The binder in this study, a nanobody of 112 residues, covers a stretch of helix and an adjoining loop on its target, an Lcl C-terminal domain-containing protein. The loop offers several hydrogen-bonding groups, while the helix displays an asparagine and a threonine beside a patch of tyrosine, leucine and alanine. All structures and effects described here are computed rather than measured.

Target sequence: MEFNKHIFSRGLPKTGQETEYVAGDDGTYQAGWWLRRTIANNRTRFIVKTIGGDVVVFDRATGLCWAGDGNEVGCNNGATITWPNALTYALALDFAGFKDWRVPNLIELLSICNYAVTSPAIKEPPFANTVEDFYFTSTTYIVATAKVWAISFDIGMTGQIAKSILRYLRCVRNGV

Starting nanobody: EVQLVESGGGLVQAGGSLRLSCVASGITLSDRFLAWYRQPPGNERDWVATIKEKHAPLADSVKGRFTVSRDNAKNTLYLQMNSLEPEDTATYYCWDNDEQIWGQGTLVTVSS

Folding the sequences together gives this model.
Amino acid sequence: MEFNKHIFSRGLPKTGQETEYVAGDDGTYQAGWWLRRTIANNRTRFIVKTIGGDVVVFDRATGLCWAGDGNEVGCNNGATITWPNALTYALALDFAGFKDWRVPNLIELLSICNYAVTSPAIKEPPFANTVEDFYFTSTTYIVATAKVWAISFDIGMTGQIAKSILRYLRCVRNGV
Amino acid sequence: EVQLVESGGGLVQAGGSLRLSCVASGITLSDRFLAWYRQPPGNERDWVATIKEKHAPLADSVKGRFTVSRDNAKNTLYLQMNSLEPEDTATYYCWDNDEQIWGQGTLVTVSS
């Protein structure tokens, strides 16, 4: 009996790993969101729209909508910012005709990492101009609340960084 | 040339008040993302207050004591500091996020 190696995981995206290094690993099962109820191609996880010059990326795996281009206003024009100001920036952001932007939580930001690539560890396209450094999440590090969880898109590494340090921002909103 | 110049710092006794000003030239401050930071002696620069449109959040350590405001006619950002404590001793900086620039800072010293 031939069986499908890909395992459906409702609401969780795949990591991006396709290579099997040892039988039974993530390359074997590639667990995560899977559109194939039929023999249709599922390559369209990310739907890209440009609205008035603003690039947004809708993620069909999570239902989230992202500021797509790391150099646009949805990502603080590619500049660094402190964490308290990142929260205010997102709250005040009018981008692509939307005003409900926010700083992603840790789980949301992890969902767009691509663990099959590095420098940056994200799918390009559609996430253009991603800096190979830490991006803030909204999730405070409970062990030391002057810190937040962040994700480095150099290799997709999680870390905790001071809320006072200048780092990068990619805003998100609920897509549907 | 875009510049931010802070003023209004000085020596004040605990419980006192000061108003800091940040005067901009080369830009109009209306609708801009502006913030106050402070750097205590020997420490990192800490966020104090931000103003953007209707949003004017304050750091927890200064809530109820400080307020941030903007006077568009004078192209000036203000930080009103009341009930000052020795822990408020720092160099205070104005920041414009849109231009990514700092002012040169104004020293506030709070004596016990």

Numbering runs sequentially along each chain and follows no antibody scheme. On the target, the loop includes N76, A79, T80 and T82, and the helix includes P84, N85, T88, Y89, L91 and A92. Every mutation is in the binder, and each mutant is built on and compared with the current lead, the best design so far.

## Mutant 1: F33W, H55Y, W95F

For F33W, H55Y and W95F together, the predicted outcome is a loss of affinity. In the starting binder, F33 of CDR1 rests against target N85, T88 and Y89, H55 of CDR2 meets target A92, and W95 of CDR3 grazes target N85. The mutant cannot be placed reliably on the target. Tryptophan may be too bulky at position 33, but the three effects cannot be separated, and the starting design remains the lead.

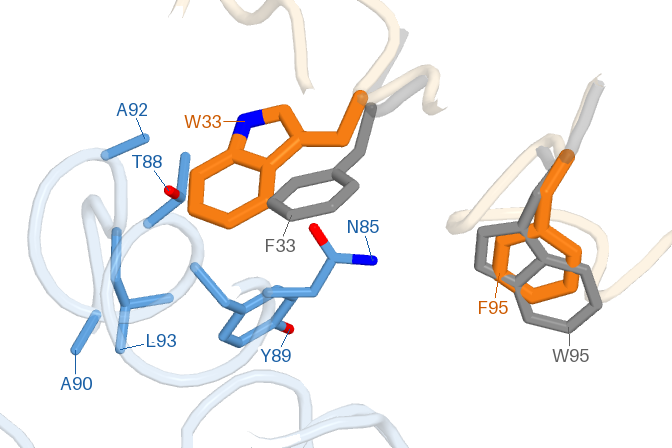
F33W and W95F on the earlier design's pose near target N85, T88 and Y89, with old side chains gray, new ones orange and target residues blue. Only one of the repeated predictions is pictured each time, with dashes for its possible hydrogen bonds; some don't hold up in repeat predictions, and the text doesn't count them.

## Mutant 2: A35S, T50E

The A35S and T50E pair seems to hurt predicted binding. Binder A35 in CDR1 only brushes target N85, whereas T50 in CDR2 hydrogen-bonds to it and lies against target T88. No dependable pose emerges. A long, charged glutamate plausibly fits poorly where a short hydroxyl group served, although the serine may also contribute. Neither mutation is kept.

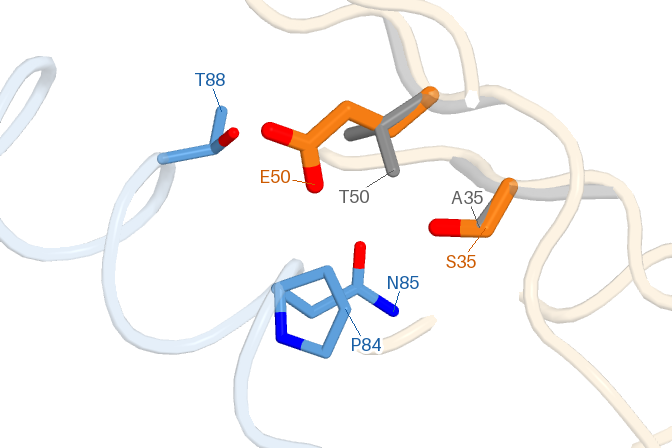
T50E and A35S on the earlier design's pose, with target P84, N85 and T88.

## Mutant 3: F33L, K52F

In the F33L and K52F mutant, the binder's modelled hold on the target is stronger. L33 keeps the contacts with target N85, T88 and Y89. In CDR2, K52 reaches only target A92, while F52 spreads across T88, Y89 and A92, suggesting that a nonpolar side chain suits this patch better than a charged one.

Elsewhere, binder E53 gains contact with target A92 and W95 with target L166. Binder Q100 gains a hydrogen bond to target T80, and W47 loses one to target N85. Both mutations are carried forward, and neither can be credited alone.

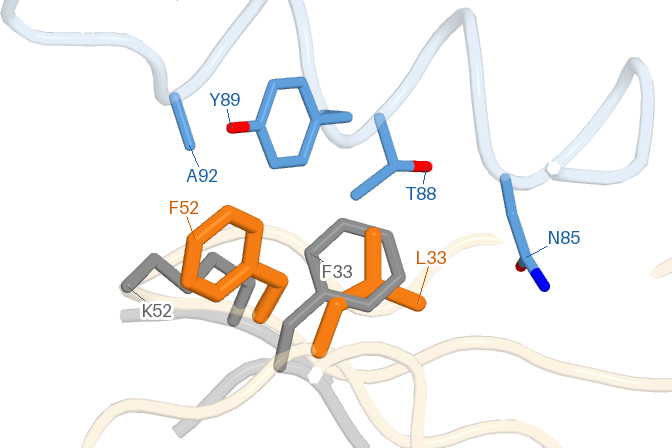
F33L and K52F beside target N85, T88, Y89 and A92.

## Mutant 4: E53Q, K54D, H55V

With E53Q, K54D and H55V, all in CDR2, predicted binding is better than that of the current lead. Binder H55 by now touches target L91 and A92, and valine keeps both while adding T88. Its compact, branched side chain seems to fit well between these helical turns. Position 53 stays against target A92, position 54 has no lasting contact in either form, and the contact of binder W95 with target L166 disappears. All three mutations enter the lead.

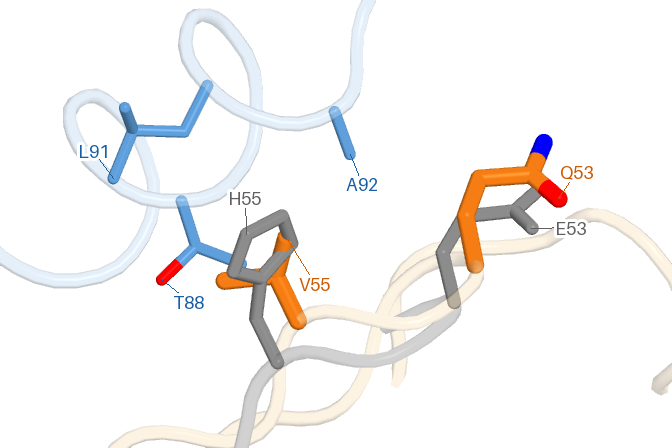
H55V and E53Q beside target T88, L91 and A92.

## Mutant 5: L33D, V55I, Q100L

When it comes to L33D, V55I and Q100L, computed binding gets far worse. The mutant has no reliable pose, but the lead suggests possible causes. Aspartate puts a charge where L33 lies against the target helix, and isoleucine enlarges the side chain facing target T88, L91 and A92. In CDR3, leucine removes the amide of Q100, a residue that hydrogen-bonds to target T80. The lead is unchanged.

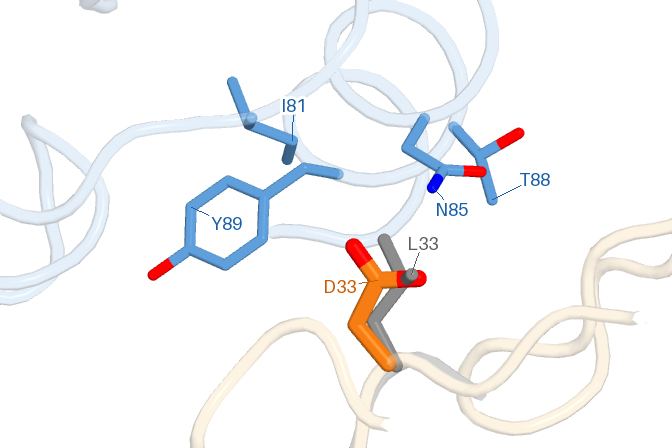
L33D on the earlier design's pose, with target I81, N85, T88 and Y89.

## Mutant 6: L33G

The predicted effect of L33G on binding is a large reduction. Glycine removes the side chain that meets target N85, T88 and Y89, and the binder no longer settles into a trustworthy position. Because the mutation stands alone, it implicates position 33 directly, probably through lost nonpolar packing. Leucine stays.

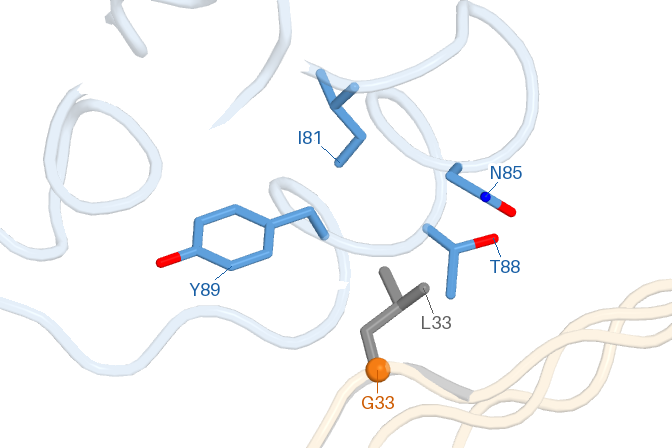
L33G on the earlier design's pose, with target I81, N85, T88 and Y89.

## Mutant 7: A56I, P57S

For A56I with P57S, the predicted outcome is a gain of affinity. In CDR2, proline 57 simply rests on target T88, whereas serine forms a hydrogen bond with it. Position 56 makes no consistent target contact before or after. The new bond is a plausible explanation, although either mutation could also reshape the loop. Both are carried forward, even though binder L33 loses contact with target T88 and Q100 with target A79.

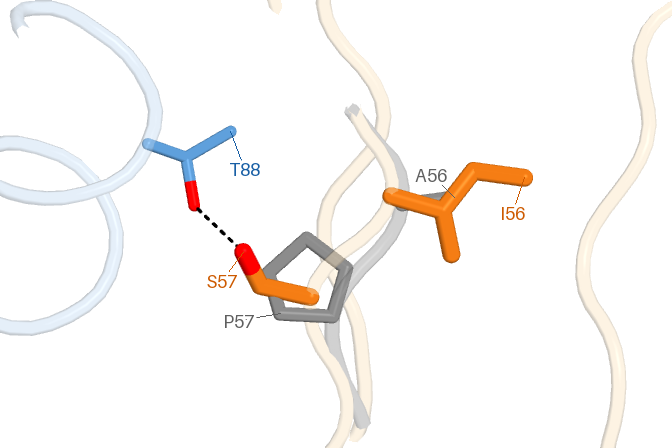
P57S and A56I with target T88.

## Mutant 8: L29I, D98N

The L29I and D98N pair seems to do little to predicted binding. Neither position 29 in CDR1 nor position 98 in CDR3 engages the target steadily, with the old side chain or the new. That is consistent with modest substitutions outside the contact surface, and the current lead is retained.

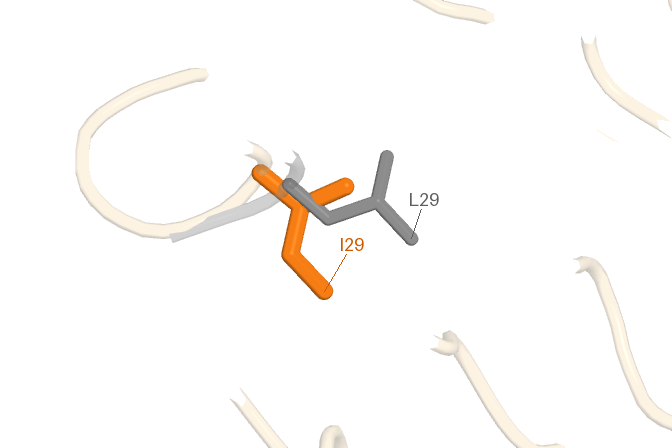
L29I, with no target residue near enough to be drawn.

## Mutant 9: A35F, F52L

In the A35F and F52L mutant, the binder's expected hold on the target is much weaker. In the lead, A35 lies just within reach of target N85, and F52 covers target Y89 and A92. The mutant's placement is uncertain. A phenyl ring at 35 may crowd the interface, and leucine at 52 may cover the helix less well, but neither is tested alone. Both are dropped.

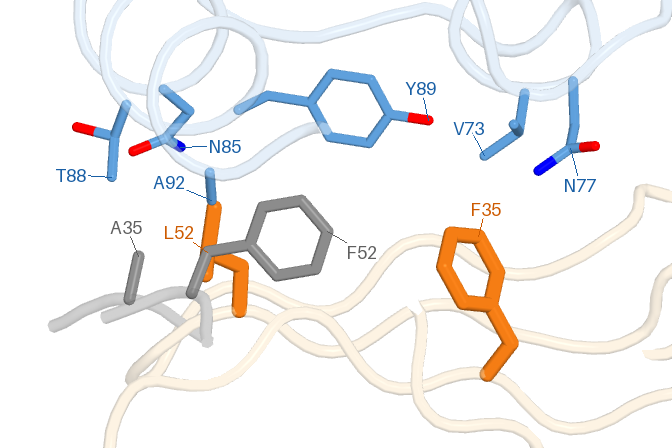
F52L and A35F with target N77, N85, T88, Y89 and A92.

## Mutant 10: Q53E

With Q53E, predicted binding is worse than that of the current lead. This mutation restores the starting residue, and both side chains touch target A92, so the contacts do not explain the difference. Because the two are nearly the same shape, the negative charge is a reasonable suspect. Glutamine stays.

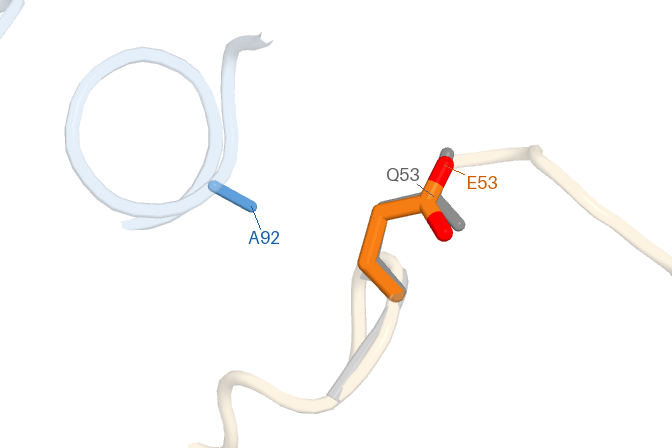
Q53E beside target A92.

## Mutant 11: V55G

As for V55G, modelled binding gets far worse. Valine lies against target T88, L91 and A92, while glycine merely skims T88. Binder F52 regains contact with target T88 and Q100 with target A79, without making up the loss. The valine's nonpolar packing appears to be a main support of the interface, and it is retained.

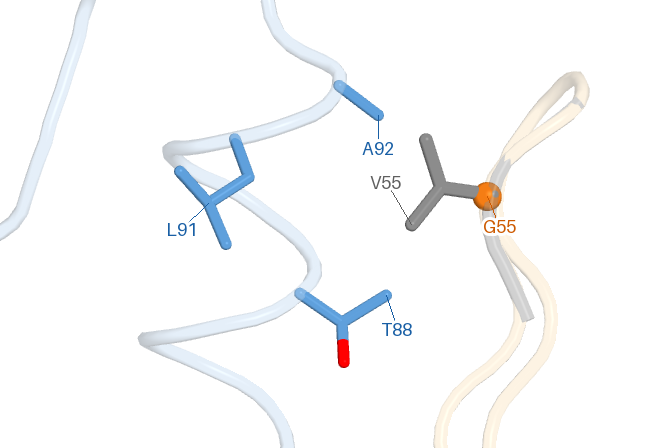
V55G beside target T88, L91 and A92.

## Mutant 12: T50I, F52W

The computed effect of T50I with F52W, judged against the current lead, is a large reduction in binding. No pose can be assigned with confidence. Isoleucine is branched like T50 but has no hydroxyl to offer target N85, and tryptophan may be too large for the place F52 occupies against target Y89 and A92. Either could be responsible, and neither is kept.

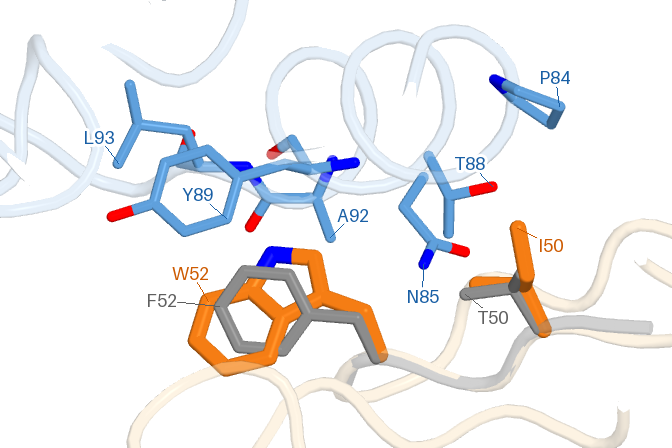
F52W and T50I on the earlier design's pose, with target N85, T88, Y89 and A92.

## Mutant 13: L33I, S57P

For L33I with S57P, the predicted outcome is a large loss of affinity. The mutant's pose is unreliable, but proline necessarily removes the hydroxyl that S57 presents to target T88. Earlier leads dock with proline there, so isoleucine at 33 may add to the damage. It branches closer to the backbone than leucine and may fit less well against target N85 and Y89. The lead stands.

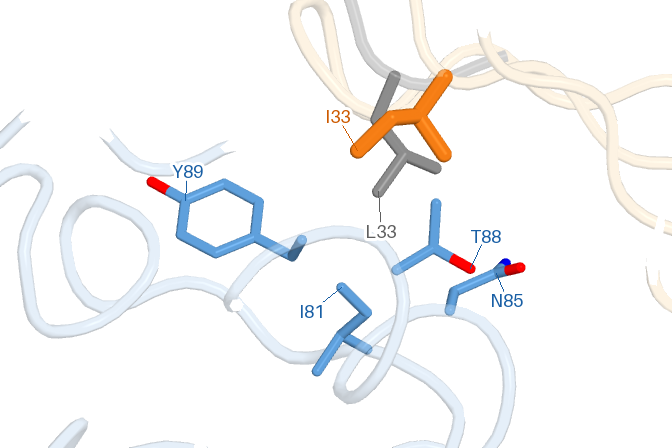
L33I with target I81, N85, T88 and Y89.

## Mutant 14: F52M

The F52M mutation seems to help predicted binding. Methionine meets target Y89 and A92 just as phenylalanine does, while binder Q53 eases away from A92. The contacts alone do not account for the gain, though a flexible nonpolar chain may follow the helix surface more closely than a rigid ring. M52 joins the lead.

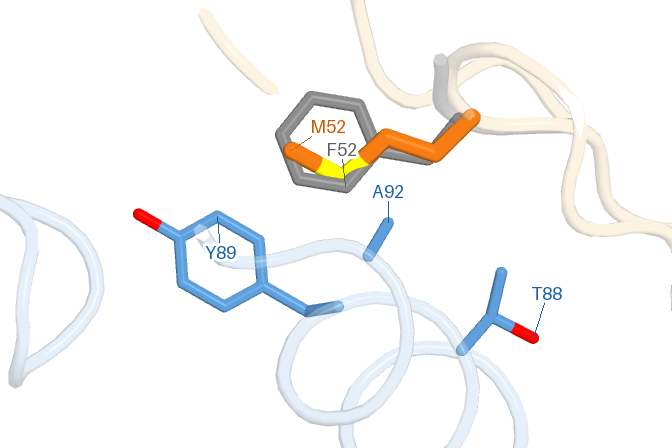
F52M beside target T88, Y89 and A92.

## Mutant 15: R32N, M52G, Q53K

In the R32N, M52G and Q53K mutant, the binder's predicted hold on the target is far weaker. In the lead, R32 of CDR1 has no persistent target contact and Q53 only grazes target A92, while M52 covers both Y89 and A92. Losing the methionine side chain is the likeliest cause, although the mutant gives no dependable pose and the charge changes may matter too. None is kept.

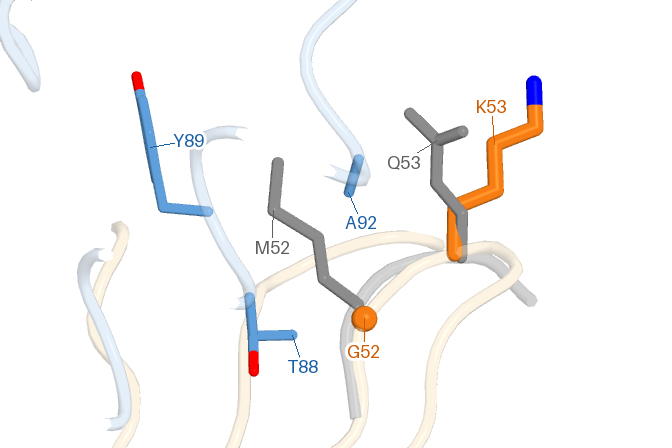
M52G and Q53K with target T88, Y89 and A92.

## The resulting design

The best design overall is mutant 14, which is predicted to bind far better than the starting nanobody, with moderate confidence in its modelled interface. It differs from the start by F33L, K52M, E53Q, K54D, H55V, A56I and P57S.

Final nanobody: EVQLVESGGGLVQAGGSLRLSCVASGITLSDRLLAWYRQPPGNERDWVATIMQDVISLADSVKGRFTVSRDNAKNTLYLQMNSLEPEDTATYYCWDNDEQIWGQGTLVTVSS

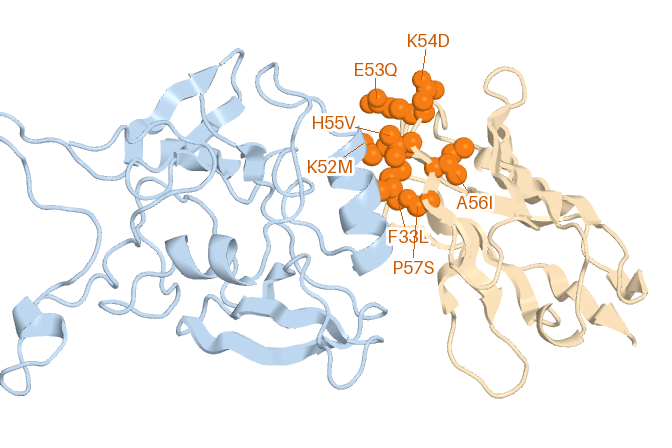
The whole final complex, with the target pale blue, the binder pale orange and side chains that differ from the start as orange spheres.

The predictions favor medium-sized nonpolar side chains against the target helix: binder L33 on N85 and Y89, M52 on Y89 and A92, and V55 on T88, L91 and A92. Beside these, they favor small hydroxyl-bearing residues, with binder T50 bonding to target N85 and S57 to target T88, and neutral glutamine over glutamate at 53.

The framework adds hydrogen bonds from binder Y37 to target T82 and N85, and sets W47 against target P84. In CDR3, N97 bonds to target N76 and Q100 to the backbone of target T80. None of these four binder residues is tested alone.

The clearest things to avoid are glycine at 33 or 55 and glutamate at 53. With less certainty, because the evidence comes from combined mutations, the predictions also disfavor aspartate, isoleucine or tryptophan at 33, bulk at 35, replacement of T50, and glycine, leucine or tryptophan at 52.